Nanobody design against a T9SS type A sorting domain

The surface this nanobody covers is mostly a set of β-strands, with neighbouring loops at its margins and a mixture of hydrophobic and polar side chains. It belongs to a T9SS type A sorting domain-containing protein from Bacteroidales. All structures and binding effects described here come from computation, and none has been measured in a laboratory.

Target sequence: MENQTTTSCFSVFPNPATNNIRIASPVRISKAHIVNTEGQIVKTMIVNDYNLEMNAKNLISGLYILQIYVSSELFIQRIIILN

Starting nanobody: QVQLVESGGGLVQPGGSLRLSCAASGFTVSNYNMAWFRQAPGKEREGVSWLLSILSLTTYVDSVKDRFTISRHNANNTVYLQMNMLKPEDTAIYYCAAIDGDSTYLRRRDFDYWGQGTQVTVSS

Residues are numbered sequentially along each chain, not by an antibody scheme. Each step makes a mutation in the template, the best design so far, and is judged against it.

Step 1. Problem: In the binder's CDR3, Leu106 lies against target Leu74 and Ile76 and forms a backbone-to-backbone hydrogen bond with Leu74. What does Leu106Val do? Solution: The predicted effect is negative, and the template stays. The complex cannot be modelled reliably, but the shorter valine may fail to reach these hydrophobic partners.

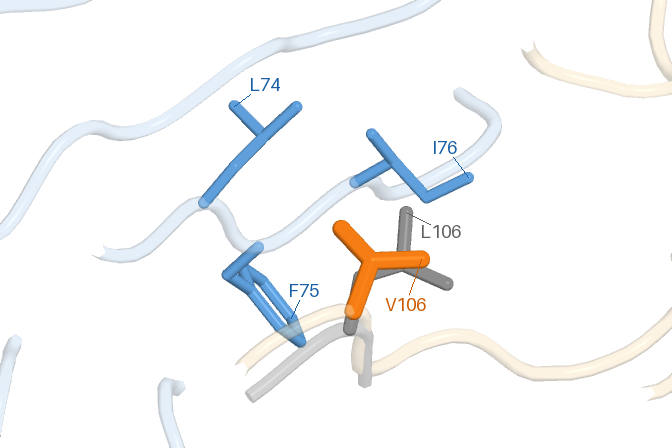
Leu106Val beside target Leu74, Phe75 and Ile76, with the old side chain gray, the new one orange and the target's residues blue. Dashes in these pictures mark polar contacts in a single prediction; only those that persist from model to model count as bonds in the text.

Step 2. Problem: Leu52, in CDR2, touches target Ile76. How does Leu52Tyr fare? Solution: It underperforms in silico and is dropped. No dependable binding mode emerges; perhaps the ring and its hydroxyl are too bulky here.

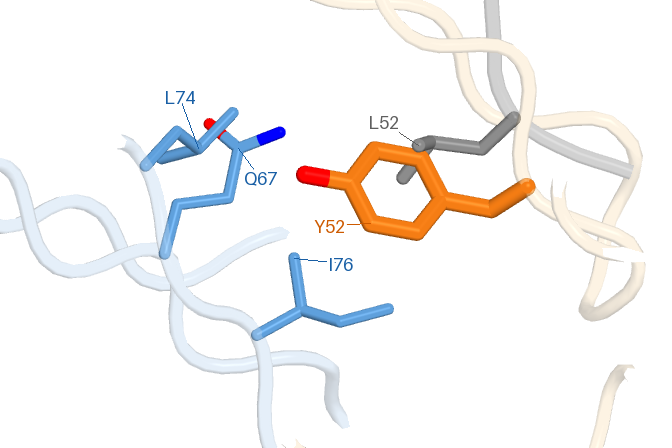
Leu52Tyr with target Gln67, Leu74 and Ile76.

Step 3. Problem: What if the same leucine, next to target Ile76, becomes its isomer through Leu52Ile? Solution: The mutation is predicted to be neutral, so leucine remains. Isoleucine keeps the Ile76 contact, suggesting that aliphatic character and size matter more here than branching.

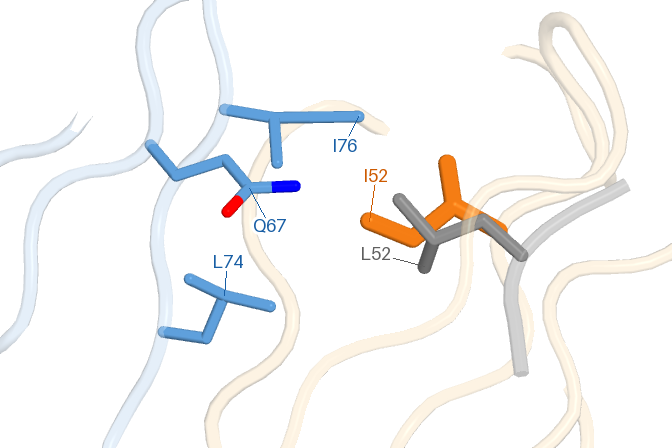
Leu52Ile with target Gln67, Leu74 and Ile76.

Step 4. Problem: Trp50 of CDR2 rests on target Leu74. What follows from Trp50Ile? Solution: Predicted affinity falls, and tryptophan stays. The binder's placement becomes uncertain, possibly because isoleucine offers much less surface than the indole ring.

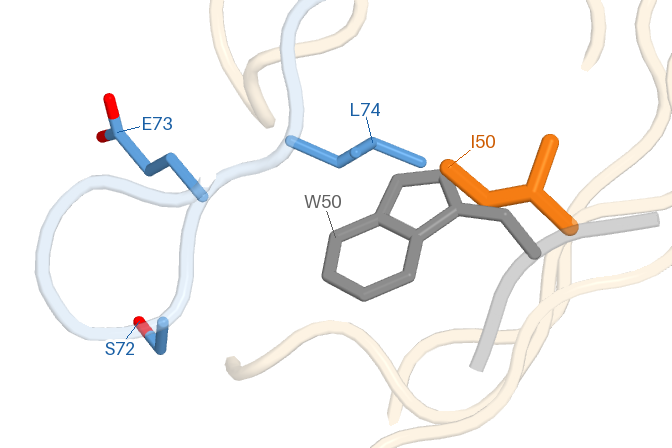
Trp50Ile near target Ser72, Glu73 and Leu74.

Step 5. Problem: Trp50Tyr puts a different aromatic ring in the position facing target Leu74. What is the result? Solution: It is predicted to be harmful and is discarded. Again there is no trustworthy structure. Together with step 4, this suggests that the full breadth of tryptophan matters.

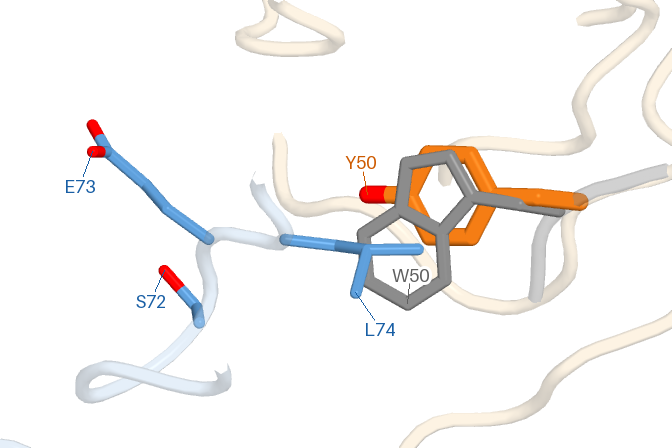
Trp50Tyr near target Ser72, Glu73 and Leu74.

Step 6. Problem: Leu57, in CDR2, contacts target Val35, Gly39 and Ile65. How does Leu57Val compare? Solution: It is predicted to be deleterious, leaving the template unchanged. The modelled complex is too uncertain to read, but valine may give up reach without offering any new interaction.

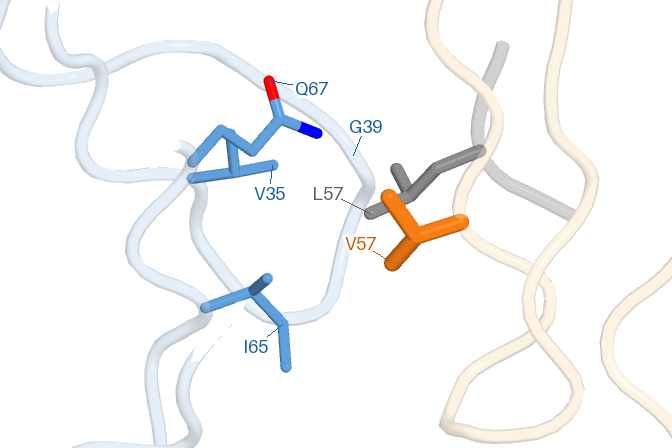
Leu57Val among target Val35, Gly39, Ile65 and Gln67.

Step 7. Problem: Leu55 of CDR2 touches only Thr37, in a target loop. What does Leu55Phe do? Solution: Predicted affinity rises, and this design becomes the template. The ring keeps Thr37 and also reaches target Asn36, Leu63 and Ile65. It probably covers a hydrophobic patch on the strand that leucine leaves exposed.

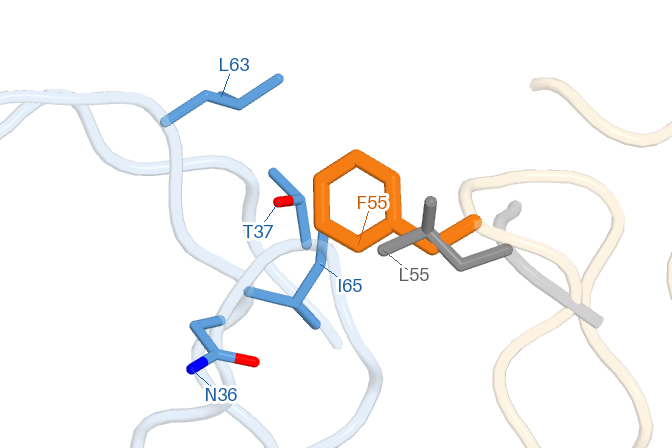
Leu55Phe with target Asn36, Thr37, Leu63 and Ile65.

Step 8. Problem: Phe55 now spans target Asn36, Thr37, Leu63 and Ile65. What is the effect of Phe55Met? Solution: The predicted effect is strongly negative, so phenylalanine stays. No credible arrangement is found. Methionine is hydrophobic, but its flexible chain may be a poor substitute for a flat, rigid ring.

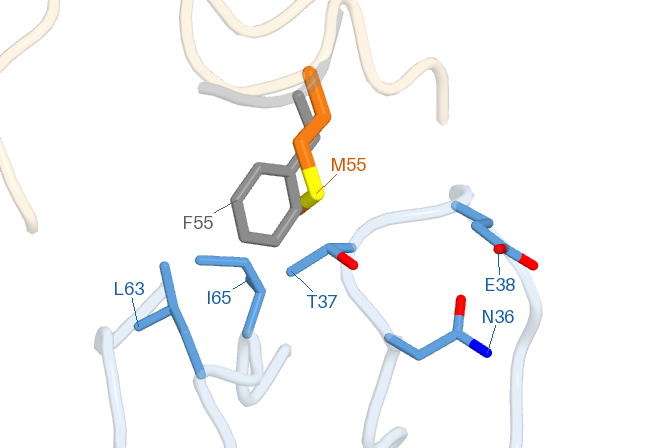
Phe55Met with target Asn36, Thr37, Glu38, Leu63 and Ile65.

Step 9. Problem: Thr59, in CDR2, touches target Gln67 and hydrogen-bonds to Tyr69. How does Thr59Trp fare? Solution: It badly underperforms in silico and is set aside. The binding mode is left unresolved; tryptophan removes the hydroxyl and probably crowds a site suited to a small polar residue.

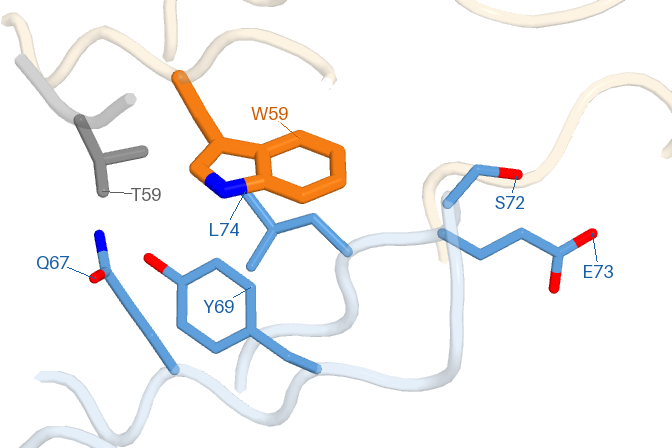
Thr59Trp near target Gln67, Tyr69, Ser72, Glu73 and Leu74.

Step 10. Problem: Leu106 still pairs with the backbone of target Leu74 and touches Leu74 and Ile76. What does Leu106Thr bring? Solution: Predicted affinity falls sharply, and leucine is retained. There is no reliable model to inspect. Threonine is short like valine and also polar, a likely mismatch for these hydrophobic neighbours.

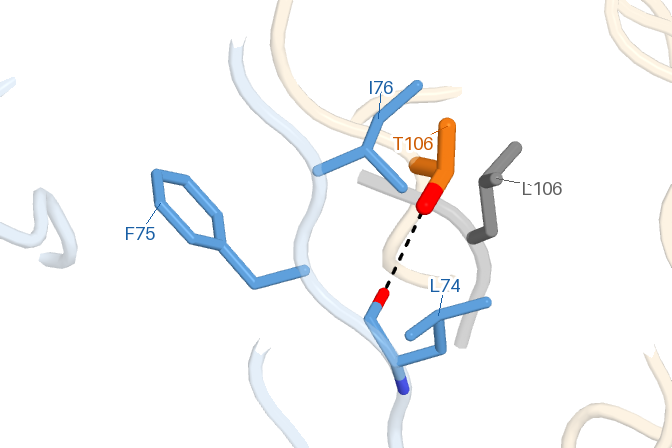
Leu106Thr beside target Leu74, Phe75 and Ile76.

Step 11. Problem: Phe55Tyr adds a hydroxyl to the ring that covers target Asn36, Thr37, Leu63 and Ile65. What happens? Solution: The mutation is predicted to be very harmful and is not kept. The binder has no convincing placement. The hydroxyl may clash, or be buried without a hydrogen-bond partner.

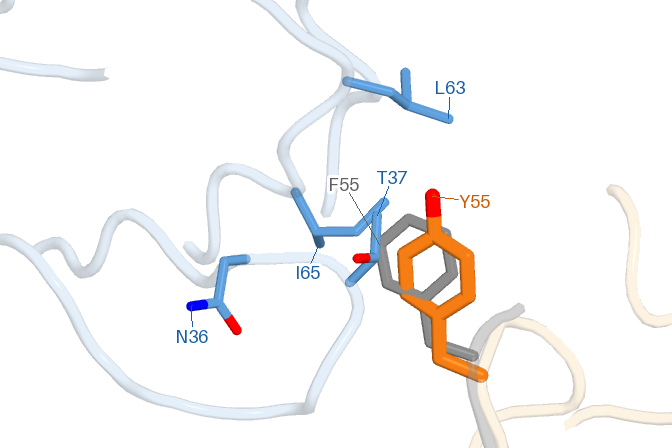
Phe55Tyr with target Asn36, Thr37, Leu63 and Ile65.

Step 12. Problem: Leu106Tyr places an aromatic residue where leucine meets target Leu74 and Ile76. How does it compare? Solution: The predicted effect is negative, and the template stands. Tyrosine touches Ile76 and Gln77 but loses Leu74, including the backbone hydrogen bond, and the binder shifts. Its Trp50 gains Ile76, Leu52 moves from Ile76 to Ile65, Ile54 moves from Ile65 to Leu63, and Phe55 loses Ile65. The ring seems too large for the original fit.

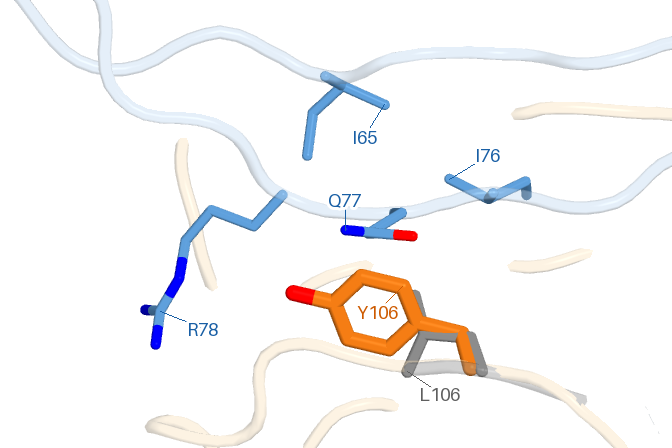
Leu106Tyr, with the old binder laid onto the new pose, near target Ile65, Ile76, Gln77 and Arg78.

Step 13. Problem: What does Leu57Glu do where leucine meets target Val35, Gly39 and Ile65? Solution: It is predicted to be strongly deleterious and is dropped. No firm structure results, but a negative charge against this nonpolar surface would plausibly be costly to strip of water.

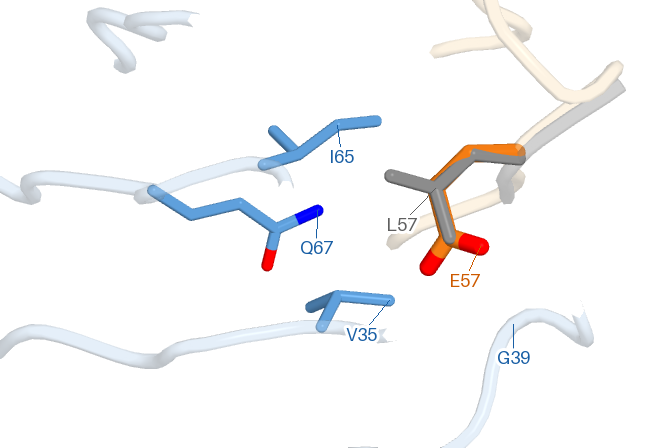
Leu57Glu among target Val35, Gly39, Ile65 and Gln67.

Step 14. Problem: Thr104 of CDR3 touches target Phe75 and Ile76, and its backbone hydrogen-bonds to that of Ile76. What follows from Thr104Asn? Solution: It outperforms the template in silico and replaces it. Asparagine gives up Phe75, keeps both interactions with Ile76 and adds a hydrogen bond to target Arg78. That polar contact may account for the gain.

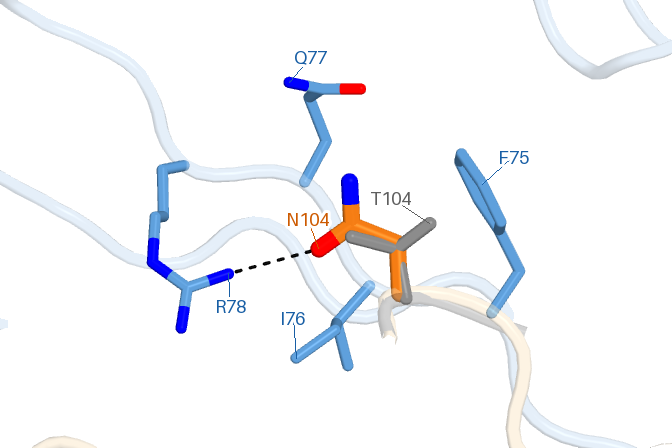
Thr104Asn along target Phe75, Ile76, Gln77 and Arg78.

Step 15. Problem: Arg107, in CDR3, lies against target Glu73. How does Arg107Asn fare? Solution: Predicted affinity falls, so arginine stays. Asparagine still touches Glu73 and bonds to the backbone of target Leu74, while binder Tyr105 gains a hydrogen bond to the backbone of target Ser8. These contacts do not explain the loss; removing a positive charge near Glu73 might.

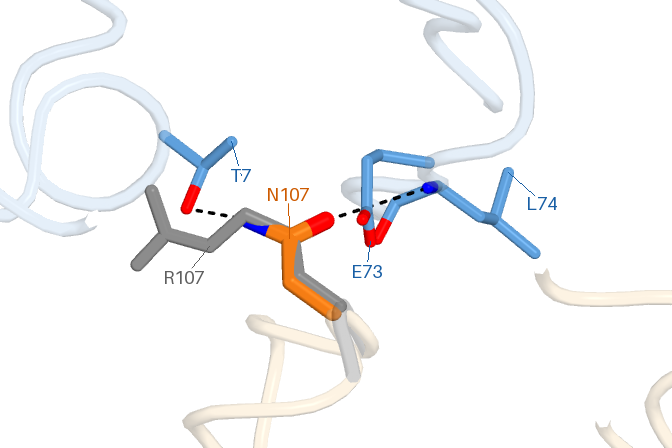
Arg107Asn near target Thr7, Glu73 and Leu74.

Step 16. Problem: Tyr105 of CDR3 contacts target Cys9 and Phe75. What is the effect of Tyr105Trp? Solution: It is predicted to be harmful and is not carried forward. Tryptophan keeps those contacts and adds target Phe10, so the contacts leave the result unexplained. Tyrosine's hydroxyl, which bonds to the target's loop backbone in some models, may be missed.

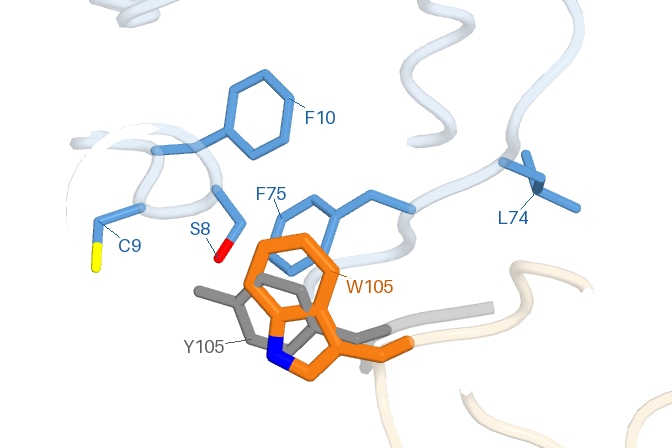
Tyr105Trp with target Ser8, Cys9, Phe10, Leu74 and Phe75.

Step 17. Problem: Phe55Gln swaps the ring over target Asn36, Thr37, Leu63 and Ile65 for an amide. What results? Solution: Predicted affinity drops steeply, and phenylalanine remains. The complex cannot be placed with any certainty. Taken with leucine, methionine and tyrosine, this suggests that the site prefers a side chain that is both aromatic and wholly nonpolar.

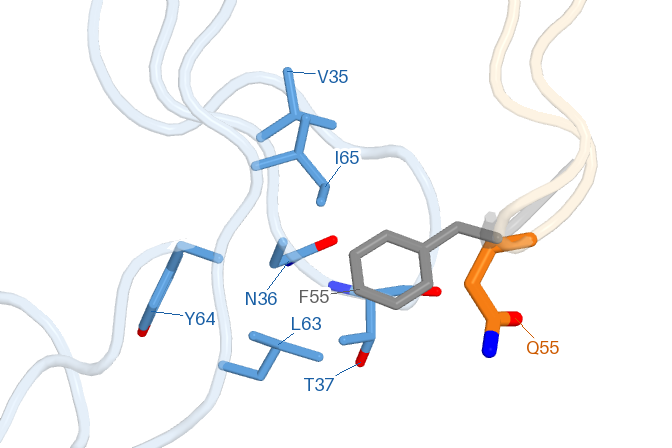
Phe55Gln with target Val35, Asn36, Thr37, Leu63, Tyr64 and Ile65.

Step 18. Problem: Leu57 still touches target Val35, Gly39 and Ile65. What does Leu57Asn do? Solution: It is predicted to be beneficial and is adopted. Asparagine releases Val35 and Gly39, keeps Ile65 and hydrogen-bonds to target Gln67. Elsewhere, the backbone of binder Tyr60 gains a hydrogen bond to target Tyr69, and binder Tyr105 gains one to the backbone of Ser8. A compact, neutral amide seems to suit this border between nonpolar and polar surface: unlike valine it can bond through its side chain, and unlike glutamate it carries no charge.

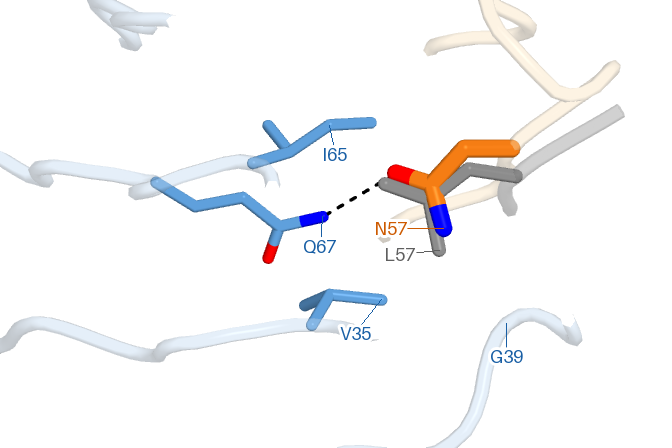
Leu57Asn among target Val35, Gly39, Ile65 and Gln67.

The best design overall is Leu55Phe+Leu57Asn+Thr104Asn. It far outperforms the starting nanobody in silico, although its modelled interface is only moderately certain. In this model binder Arg109 forms a salt bridge with target Glu73, while the Asn104 hydrogen bond to Arg78 is absent, so the explanation in step 14 is tentative.

Final nanobody: QVQLVESGGGLVQPGGSLRLSCAASGFTVSNYNMAWFRQAPGKEREGVSWLLSIFSNTTYVDSVKDRFTISRHNANNTVYLQMNMLKPEDTAIYYCAAIDGDSNYLRRRDFDYWGQGTQVTVSS

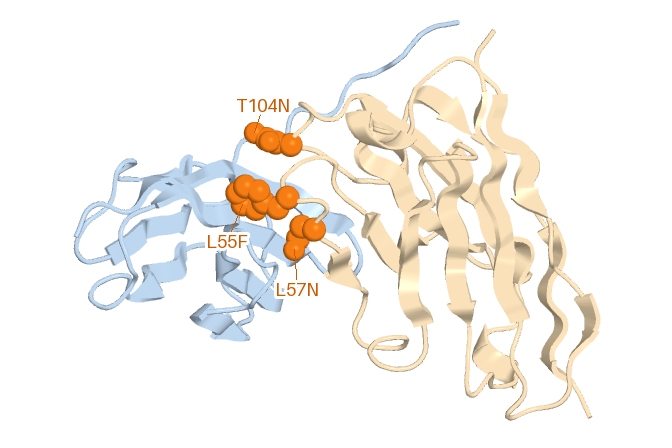
The whole final complex, with the target pale blue, the binder pale orange and the side chains that differ from the start as orange spheres.

For this target, the predictions favor a CDR3 that pairs with the strand from Leu74 to Ile76 through the backbones of binder positions 104 and 106, with asparagine at 104 and leucine at 106. They favor hydrophobic cover for the same strand from binder Trp50 and a leucine or isoleucine at 52, and a phenylalanine at 55 over target Leu63 and Ile65. Around target Gln67 and Tyr69 they prefer small, neutral hydrogen-bonding side chains, namely Asn57 and Thr59. Binder Tyr105 beside target Phe75 and Arg107 beside Glu73 are best retained. The modelled contacts of binder Ile54 with Ile65 and Arg78, and the salt bridge from binder Asp62 to Lys31, are untested by mutation.

The predictions argue against smaller residues at 50, short or aromatic ones at 106, bulkier rings at 52, 59 and 105, flexible or polar side chains at 55, valine or a negative charge at 57, and giving up the arginine at 107.